Scientist: A glutamine on the target, HEPN from Methanomicrobiales, stands out: our minibinder hydrogen-bonds to both its side chain and its backbone.

The target sequence is MTRAESNLYRARLGRVTEKILFEDLCYDCQQTAEKSLKGLLIALDIESPRTHNIGNLFRLLHNAGVFIPQPVLAGSALTEYAVNTRYPGDYDPVSEEDYENALLMAVEVFSWVRSKLSTLDGRNLYPDS

The starting binder is SNPMIRTFRIFLKHDVMPAVPEMAIGQAEDAIKKGKVTKAEKRELTKLSKQLTAKIEEEARNQ

Modelled complex:
């Protein structure tokens, strides 16, 4: 979660200089979601694939019986921001609105995963009876 | 605004793994069945669900 939180804080800073692109901030949003969800898979002892596809991570959690709320599921749209390999001069422009939506999705995924991990840490406070 | 409607619009705009929209549609159907949405929200969710199902089916045909 520490690396996911670091990506989220960078994304929340916004374009602190004009040299920071919305594309870079949206990449940080995707990394937040990916790292958060992989951390949850590890905590549940589920083999995590080497993938940037957020939807695939959600599918693995779903198949393991984890309920995923609607605002968190929207985070699968962050996958498109993982492919940021074409520089310079070949940009798909990311709008400020796209950035704002991506940040909201990253916050929803991060917060949900943090809540799930906290629940797991409390799981053994009361023995089964 | 209703988070399910916002989520469905995101899935229509972006290419996402089909299993994810299918989960979202199931959750929306459950909320409608339990009466947890307004009549206007039910109408909008039903419209968006049809569009999203059609998108998923079209993408499956092109594989």
């Amino acid at each position: 979660m520490t690396r996911a939180e670091s990506n989220l804080y960078r994304a929340r800073l916004g374009r602190v200089t004009e040299k920071i692109l919305f594309e870079d901030l949206c990449y940080d949003c995707q990394q937040t979601a990916e790292k958060s969800l992989k951390g949850l898979l590890i905590a549940l002892d589920i083999e995590s694939p080497r993938t940037h596809n957020i939807g695939n991570l959600f599918r693995l959690l779903h198949n393991a019986g984890v309920f995923i709320p609607q605002p968190v599921l929207a985070g699968s749209a962050l996958t498109e921001y993982a492919v940021n390999t074409r520089y310079p001069g070949d940009y798909d422009p990311v709008s400020e609105e796209d950035y704002e939506n991506a940040l909201l999705m990253a916050v929803e995924v991060f917060s949900w995963v943090r809540s799930k991990l906290s629940t797991l840490d409390g799981r053994n406070l009361y023995p089964d009876s | 605004s209703n988070p399910m409607i916002r989520t469905f619009r995101i899935f229509l705009k972006h290419d996402v793994m089909p299993a994810v929209p299918e989960m979202a549609i199931g959750q929306a159907e459950d909320a409608i069945k339990k009466g947890k949405v307004t009549k206007a929200e039910k109408r909008e969710l039903t419209k968006l669900s049809k569009q999203l199902t059609a998108k998923i089916e079209e993408e499956a045909r092109n594989q």

Colleague: That is target Q70, which meets binder helices 1 and 2. Every structure and outcome here reflects a computed view of the interface, with nothing measured in a lab. Each round is compared with the reference, the best design so far.

Scientist: Binder F11 rests on target L73 and A74, and V16, in the following loop, on target S76 and A77. Do F11E and V16A make a weaker binder?

Colleague: Yes, far weaker in the prediction. No reliable binding pose emerges. A charge against nonpolar L73 and A74 could be costly, but so could shrinking the valine.

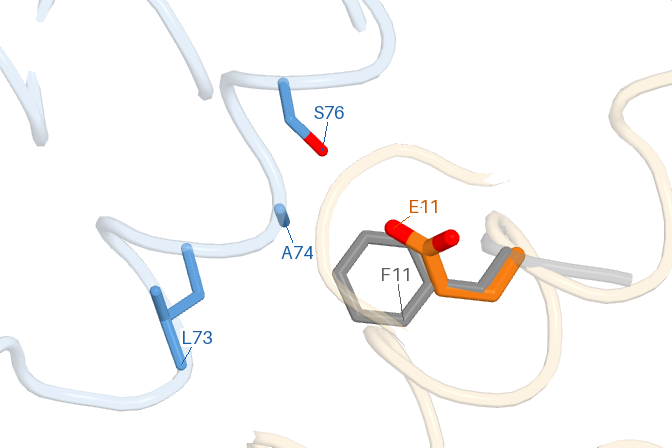
F11E, laid onto the earlier design's pose, near target L73, A74 and S76, with the old side chain gray, the new one orange and target residues blue. Here and below, any dashes link polar atoms that lie close in one sampled model; a bond that most other predictions lack is treated as absent in the text.

Scientist: Binder F8 grazes target Q70, while V20 in helix 2 nestles among target G55, F58, L73 and S76. What is the expected outcome of F8Y with V20A?

Colleague: Probably greatly diminished binding. The binder cannot be placed with confidence. I suspect alanine underfills that largely nonpolar patch, though the substitutions aren't separated.

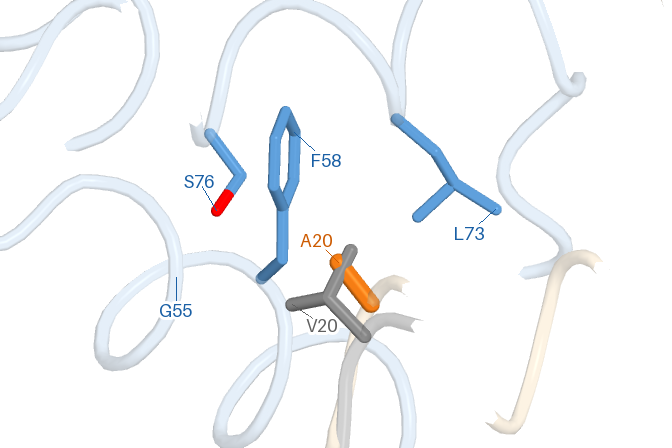
V20A beside target G55, F58, L73 and S76.

Scientist: Binder T7 hydrogen-bonds to the target's Q70 backbone and touches its A74. Binder Q27 lies against target F67, bonding to Q70 and the I68 backbone. Is the T7D, Q27N variant stronger or weaker than the reference?

Colleague: Much weaker, as modelled, with no dependable pose. Aspartate cannot donate a hydrogen bond as threonine does, and asparagine may fall short of glutamine's partners. Either could be responsible.

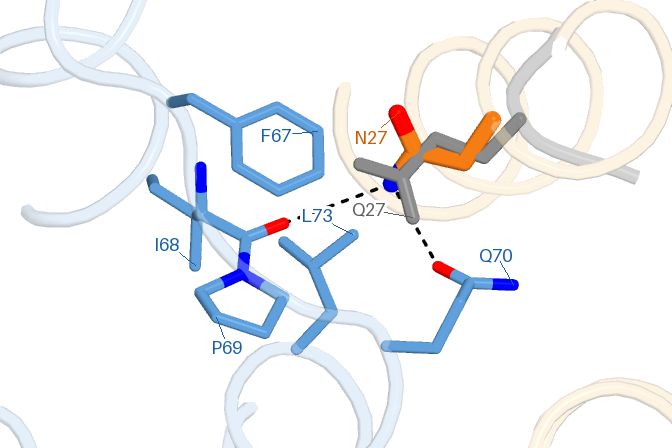
Q27N with target F67, I68 and Q70.

Scientist: Next, F11L changes the helix 1 residue on target L73 and A74, and E59A a helix 3 residue without lasting target contact. Is binding better, or not?

Colleague: Better, by prediction, and both substitutions enter the reference. L11 only brushes those residues, and A59 stays uninvolved. Binder I10 gains target A74, and target F58 trades binder V20 for M23. Binder R6 loses target L104, and V16 loses target A77. The smaller leucine may let the helices resettle, although E59A could contribute.

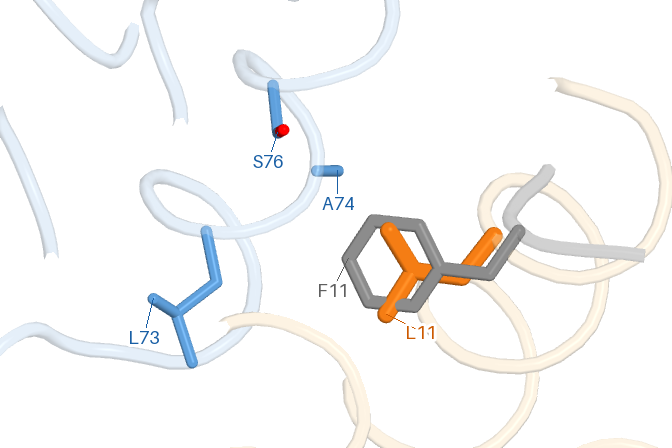
F11L near target L73, A74 and S76.

Scientist: Binder M23, in helix 2, now touches target F58, H62 and L73. Does M23I leave affinity intact?

Colleague: No, predicted affinity actually increases, so it is carried forward. I23 keeps H62 and L73, while binder V20 regains target F58. A compact, branched side chain may fit this hydrophobic patch while leaving its neighbor room.

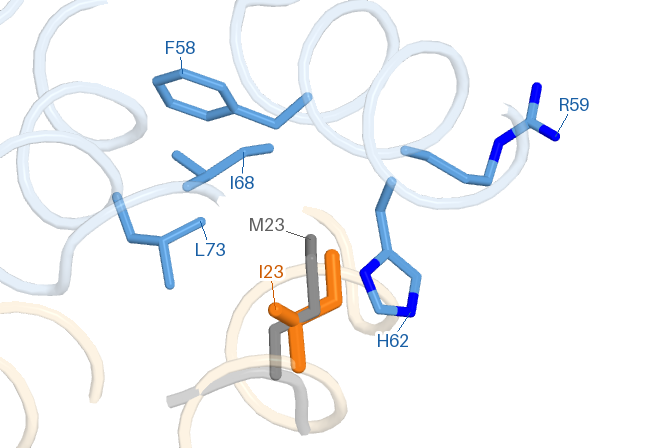
M23I among target F58, H62 and L73.

Scientist: Early in binder helix 1, P3 skims target Q70 and P71, and M4 leans on Q70. I'm curious whether P3I with M4Y holds the target more firmly.

Colleague: Yes, more firmly in the prediction, and both join the reference. I3 sits against P71, and Y4 against Q70. Isoleucine plausibly adds nonpolar contact and tyrosine a broad face, but neither earns the credit alone.

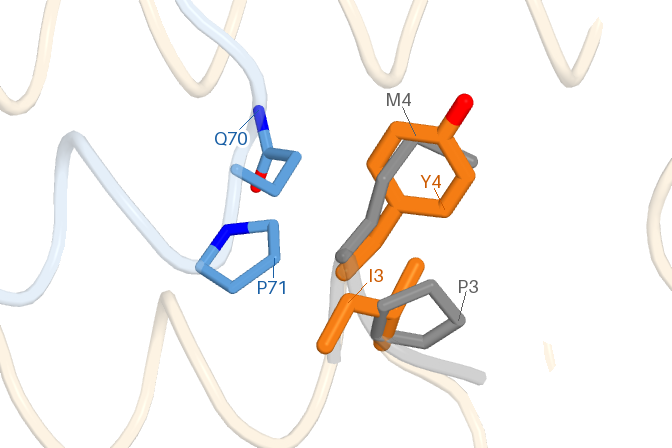
P3I and M4Y beside target Q70 and P71.

Scientist: In the binder's loops, M17 lies across target G55, N56 and R59, while K36 has no regular partner on the target. Do M17E and K36Q weaken binding?

Colleague: No, computed binding is about the same, so the reference stands. E17 keeps G55, loses N56 and forms a salt bridge with R59; Q36 remains unengaged. The charge pairing may just repay the lost packing.

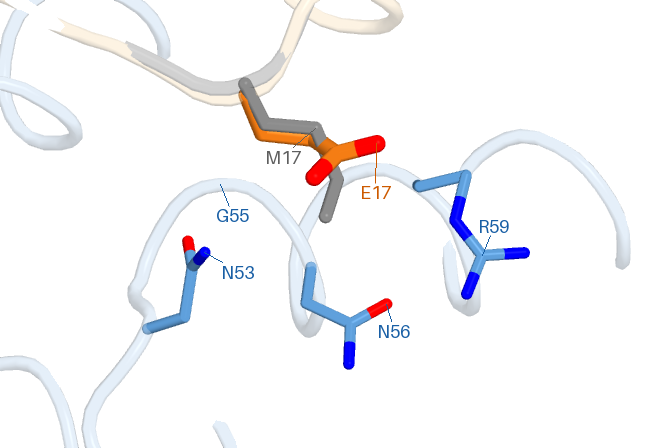
M17E near target G55, N56 and R59.

Scientist: Binder Y4 rests on target Q70, which F8 only grazes. What should we expect from Y4T with F8H?

Colleague: Probably much poorer binding. The binder adopts a different pose, with T4 just reaching target F67 and H8 making no consistent contact. The larger, more hydrophobic rings may help position helix 1, though I can't say which matters more.

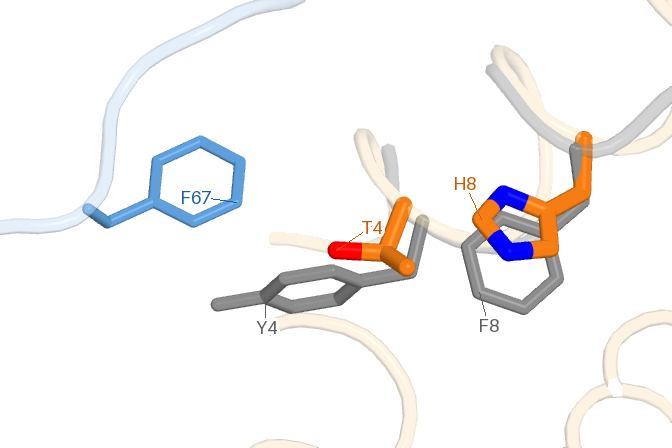
Y4T and F8H near target F67, with the old binder laid onto the new pose.

Scientist: Binder loop residue H14 touches target A77 and hydrogen-bonds to target E80. Does H14E, together with Y4Q at the Q70 contact, give a stronger binder or a weaker one?

Colleague: A far weaker one is predicted. Q4 still meets Q70 and E14 still meets A77, but E14 sits close to the likewise negative E80, and binder I10 loses target A74. Repulsion is a likely cause, perhaps compounded by removing the tyrosine.

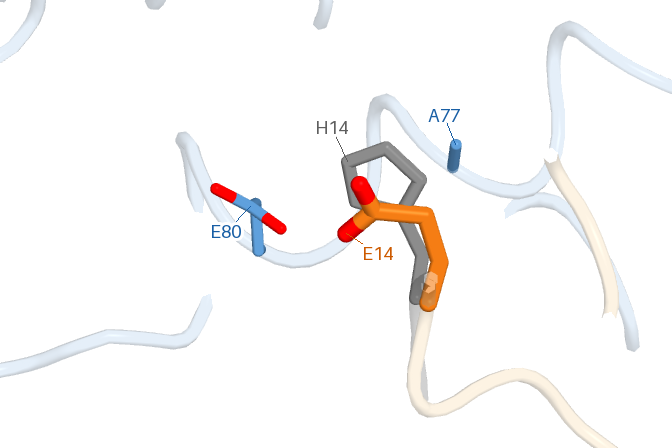
H14E beside target A77 and E80.

Scientist: In that loop, V16 touches target S76, and M17 covers target G55, N56 and R59. Is binding better after V16L and M17L?

Colleague: No, it's modelled as worse. L16 keeps S76, and L17 keeps N56 and R59 but loses G55. Binder V20 also comes away from target F58 and L73, suggesting that the reshaped loop disturbs the seating of helix 2.

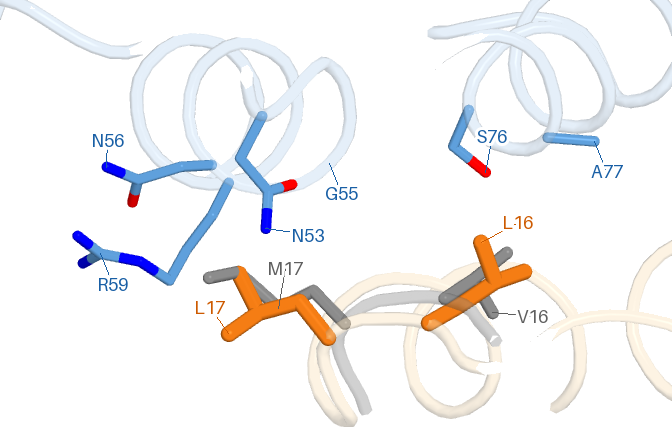
M17L and V16L with target G55, N56, R59 and S76.

Scientist: Does H14L alone, replacing the histidine that meets target A77 and E80, leave affinity intact?

Colleague: No, expected affinity drops sharply, and no convincing pose remains. Leucine cannot hydrogen-bond to E80, so this position probably needs a donor.

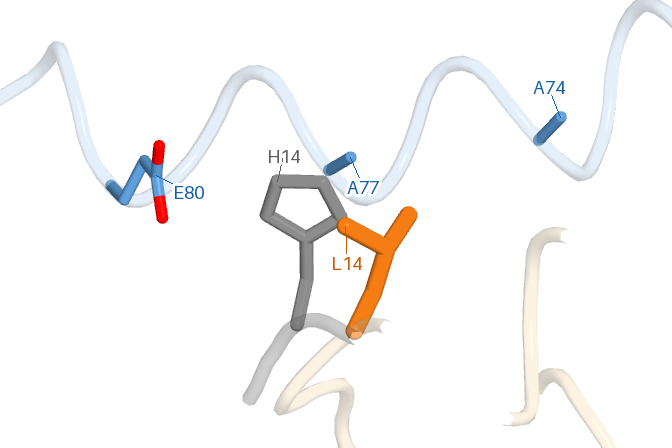
H14L near target A74, A77 and E80.

Scientist: At the same contact with A77 and E80, I wonder whether H14R grips the target more firmly than the reference does.

Colleague: No, less firmly by prediction. Yet R14 lies against both and forms salt bridges with target E80 and D98, so the contacts don't explain the loss. Perhaps a compact donor fits better than a long, flexible one.

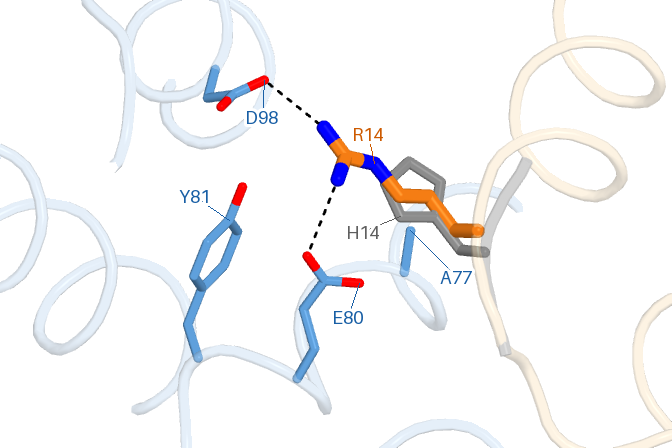
H14R with target A77, E80 and D98.

Scientist: Neither binder D30, in helix 2, nor loop residue K36 keeps contact with the target. Do D30E and K36Q make the binder weaker?

Colleague: No, predicted binding is essentially unchanged, and neither is kept. The new residues don't engage the target either, which is presumably why.

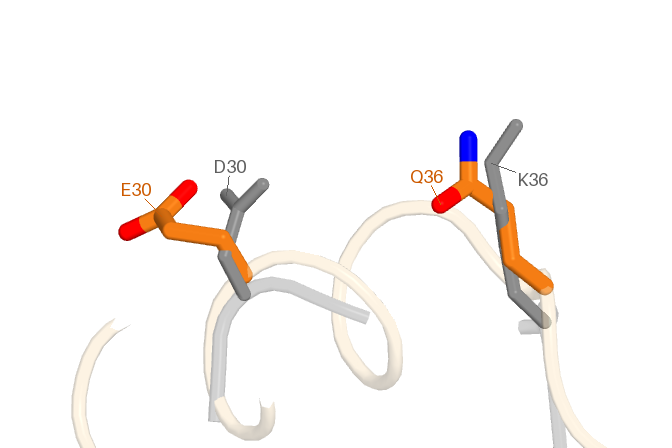
D30E and K36Q, with no target residue close enough to draw.

Scientist: Binder Q51, in helix 3, also lacks a persistent target contact. What is the expected outcome of Q51R?

Colleague: Probably unchanged binding, so the reference stays. R51 finds no partner on the target, and its charge seems to matter little.

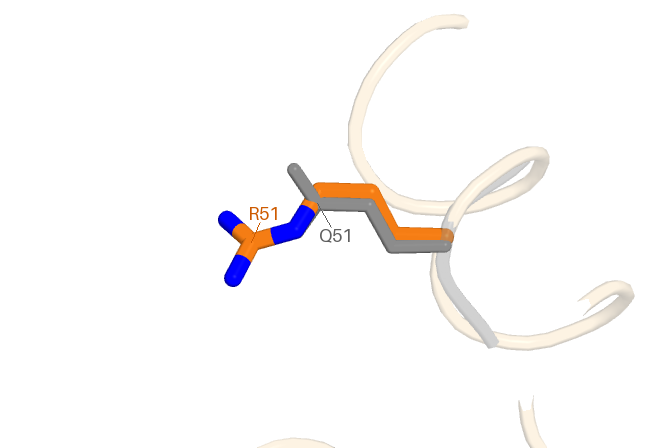
Q51R, with no target residue within drawing range.

Scientist: Take M17E alone, where methionine spans target G55, N56 and R59. Stronger or weaker?

Colleague: Neither; it's predicted to bind about equally and isn't adopted. E17 again touches G55 and pairs with R59, supporting the idea of an even trade.

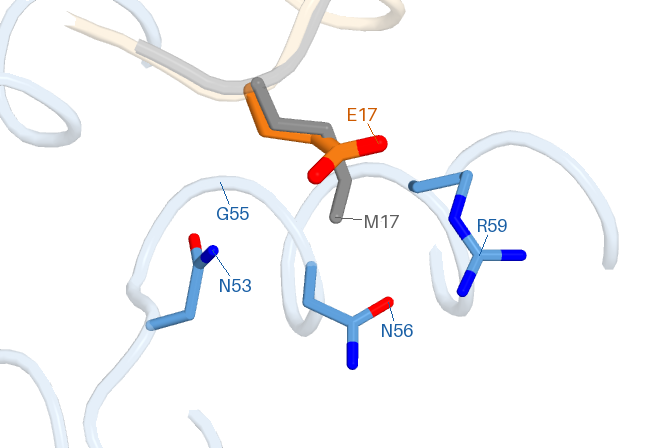
M17E alongside target N53, G55, N56 and R59.

Scientist: Binder A24, in helix 2, hydrogen-bonds through its backbone to target Q70. Is binding better after A24L, or not?

Colleague: It's computed to be far worse, with no trustworthy pose. That backbone bond requires a close approach, which leucine's bulk probably blocks.

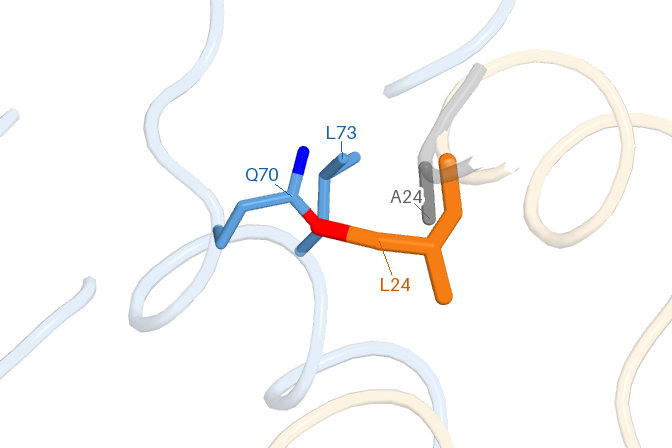
A24L beside target Q70 and L73.

Scientist: Which design comes out best overall?

Colleague: The one carrying P3I, M4Y, F11L, M23I and E59A. It has a confidently modelled interface and is predicted to bind far better than the start.

Its sequence is SNIYIRTFRILLKHDVMPAVPEIAIGQAEDAIKKGKVTKAEKRELTKLSKQLTAKIEEAARNQ

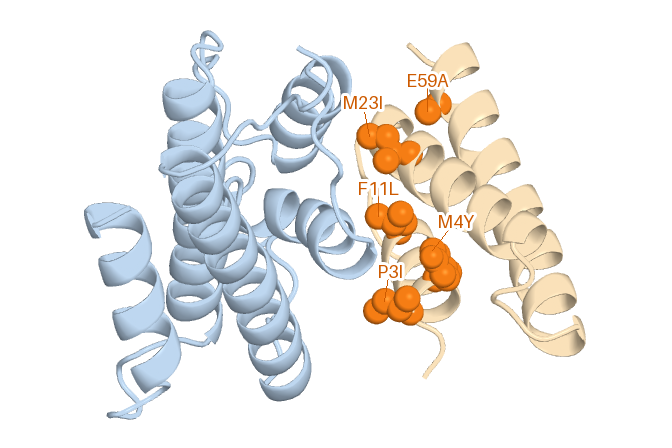
The whole final complex, with the target pale blue, the binder pale orange and side chains that differ from the start as orange spheres.

Scientist: So what does this target want from a binder?

Colleague: The predictions favor a close, hydrogen-bonded fit around target Q70, supplied by binder T7, Q27 and a small residue at 24. They favor compact hydrophobic side chains, binder V20 and I23, over the patch around target F58 and L73, and histidine at binder 14 facing target E80. Along helix 1, the preferred design has I3 on target P71, Y4 on Q70, I10 on target A74 and M105, and leucine at 11, though the evidence for 3, 4, 7, 11, 20 and 27 comes from paired substitutions. Binder 17 accepts methionine or glutamate beside target R59, and the substitutions at 30, 36 and 51 make little difference.

The predictions argue against bulk at binder 24 and against leucine, arginine or, probably, an acid at 14. More tentatively, they discourage acids at 7 and 11, shorter side chains at 20 and 27, smaller polar residues at 4, and paired leucines at 16 and 17.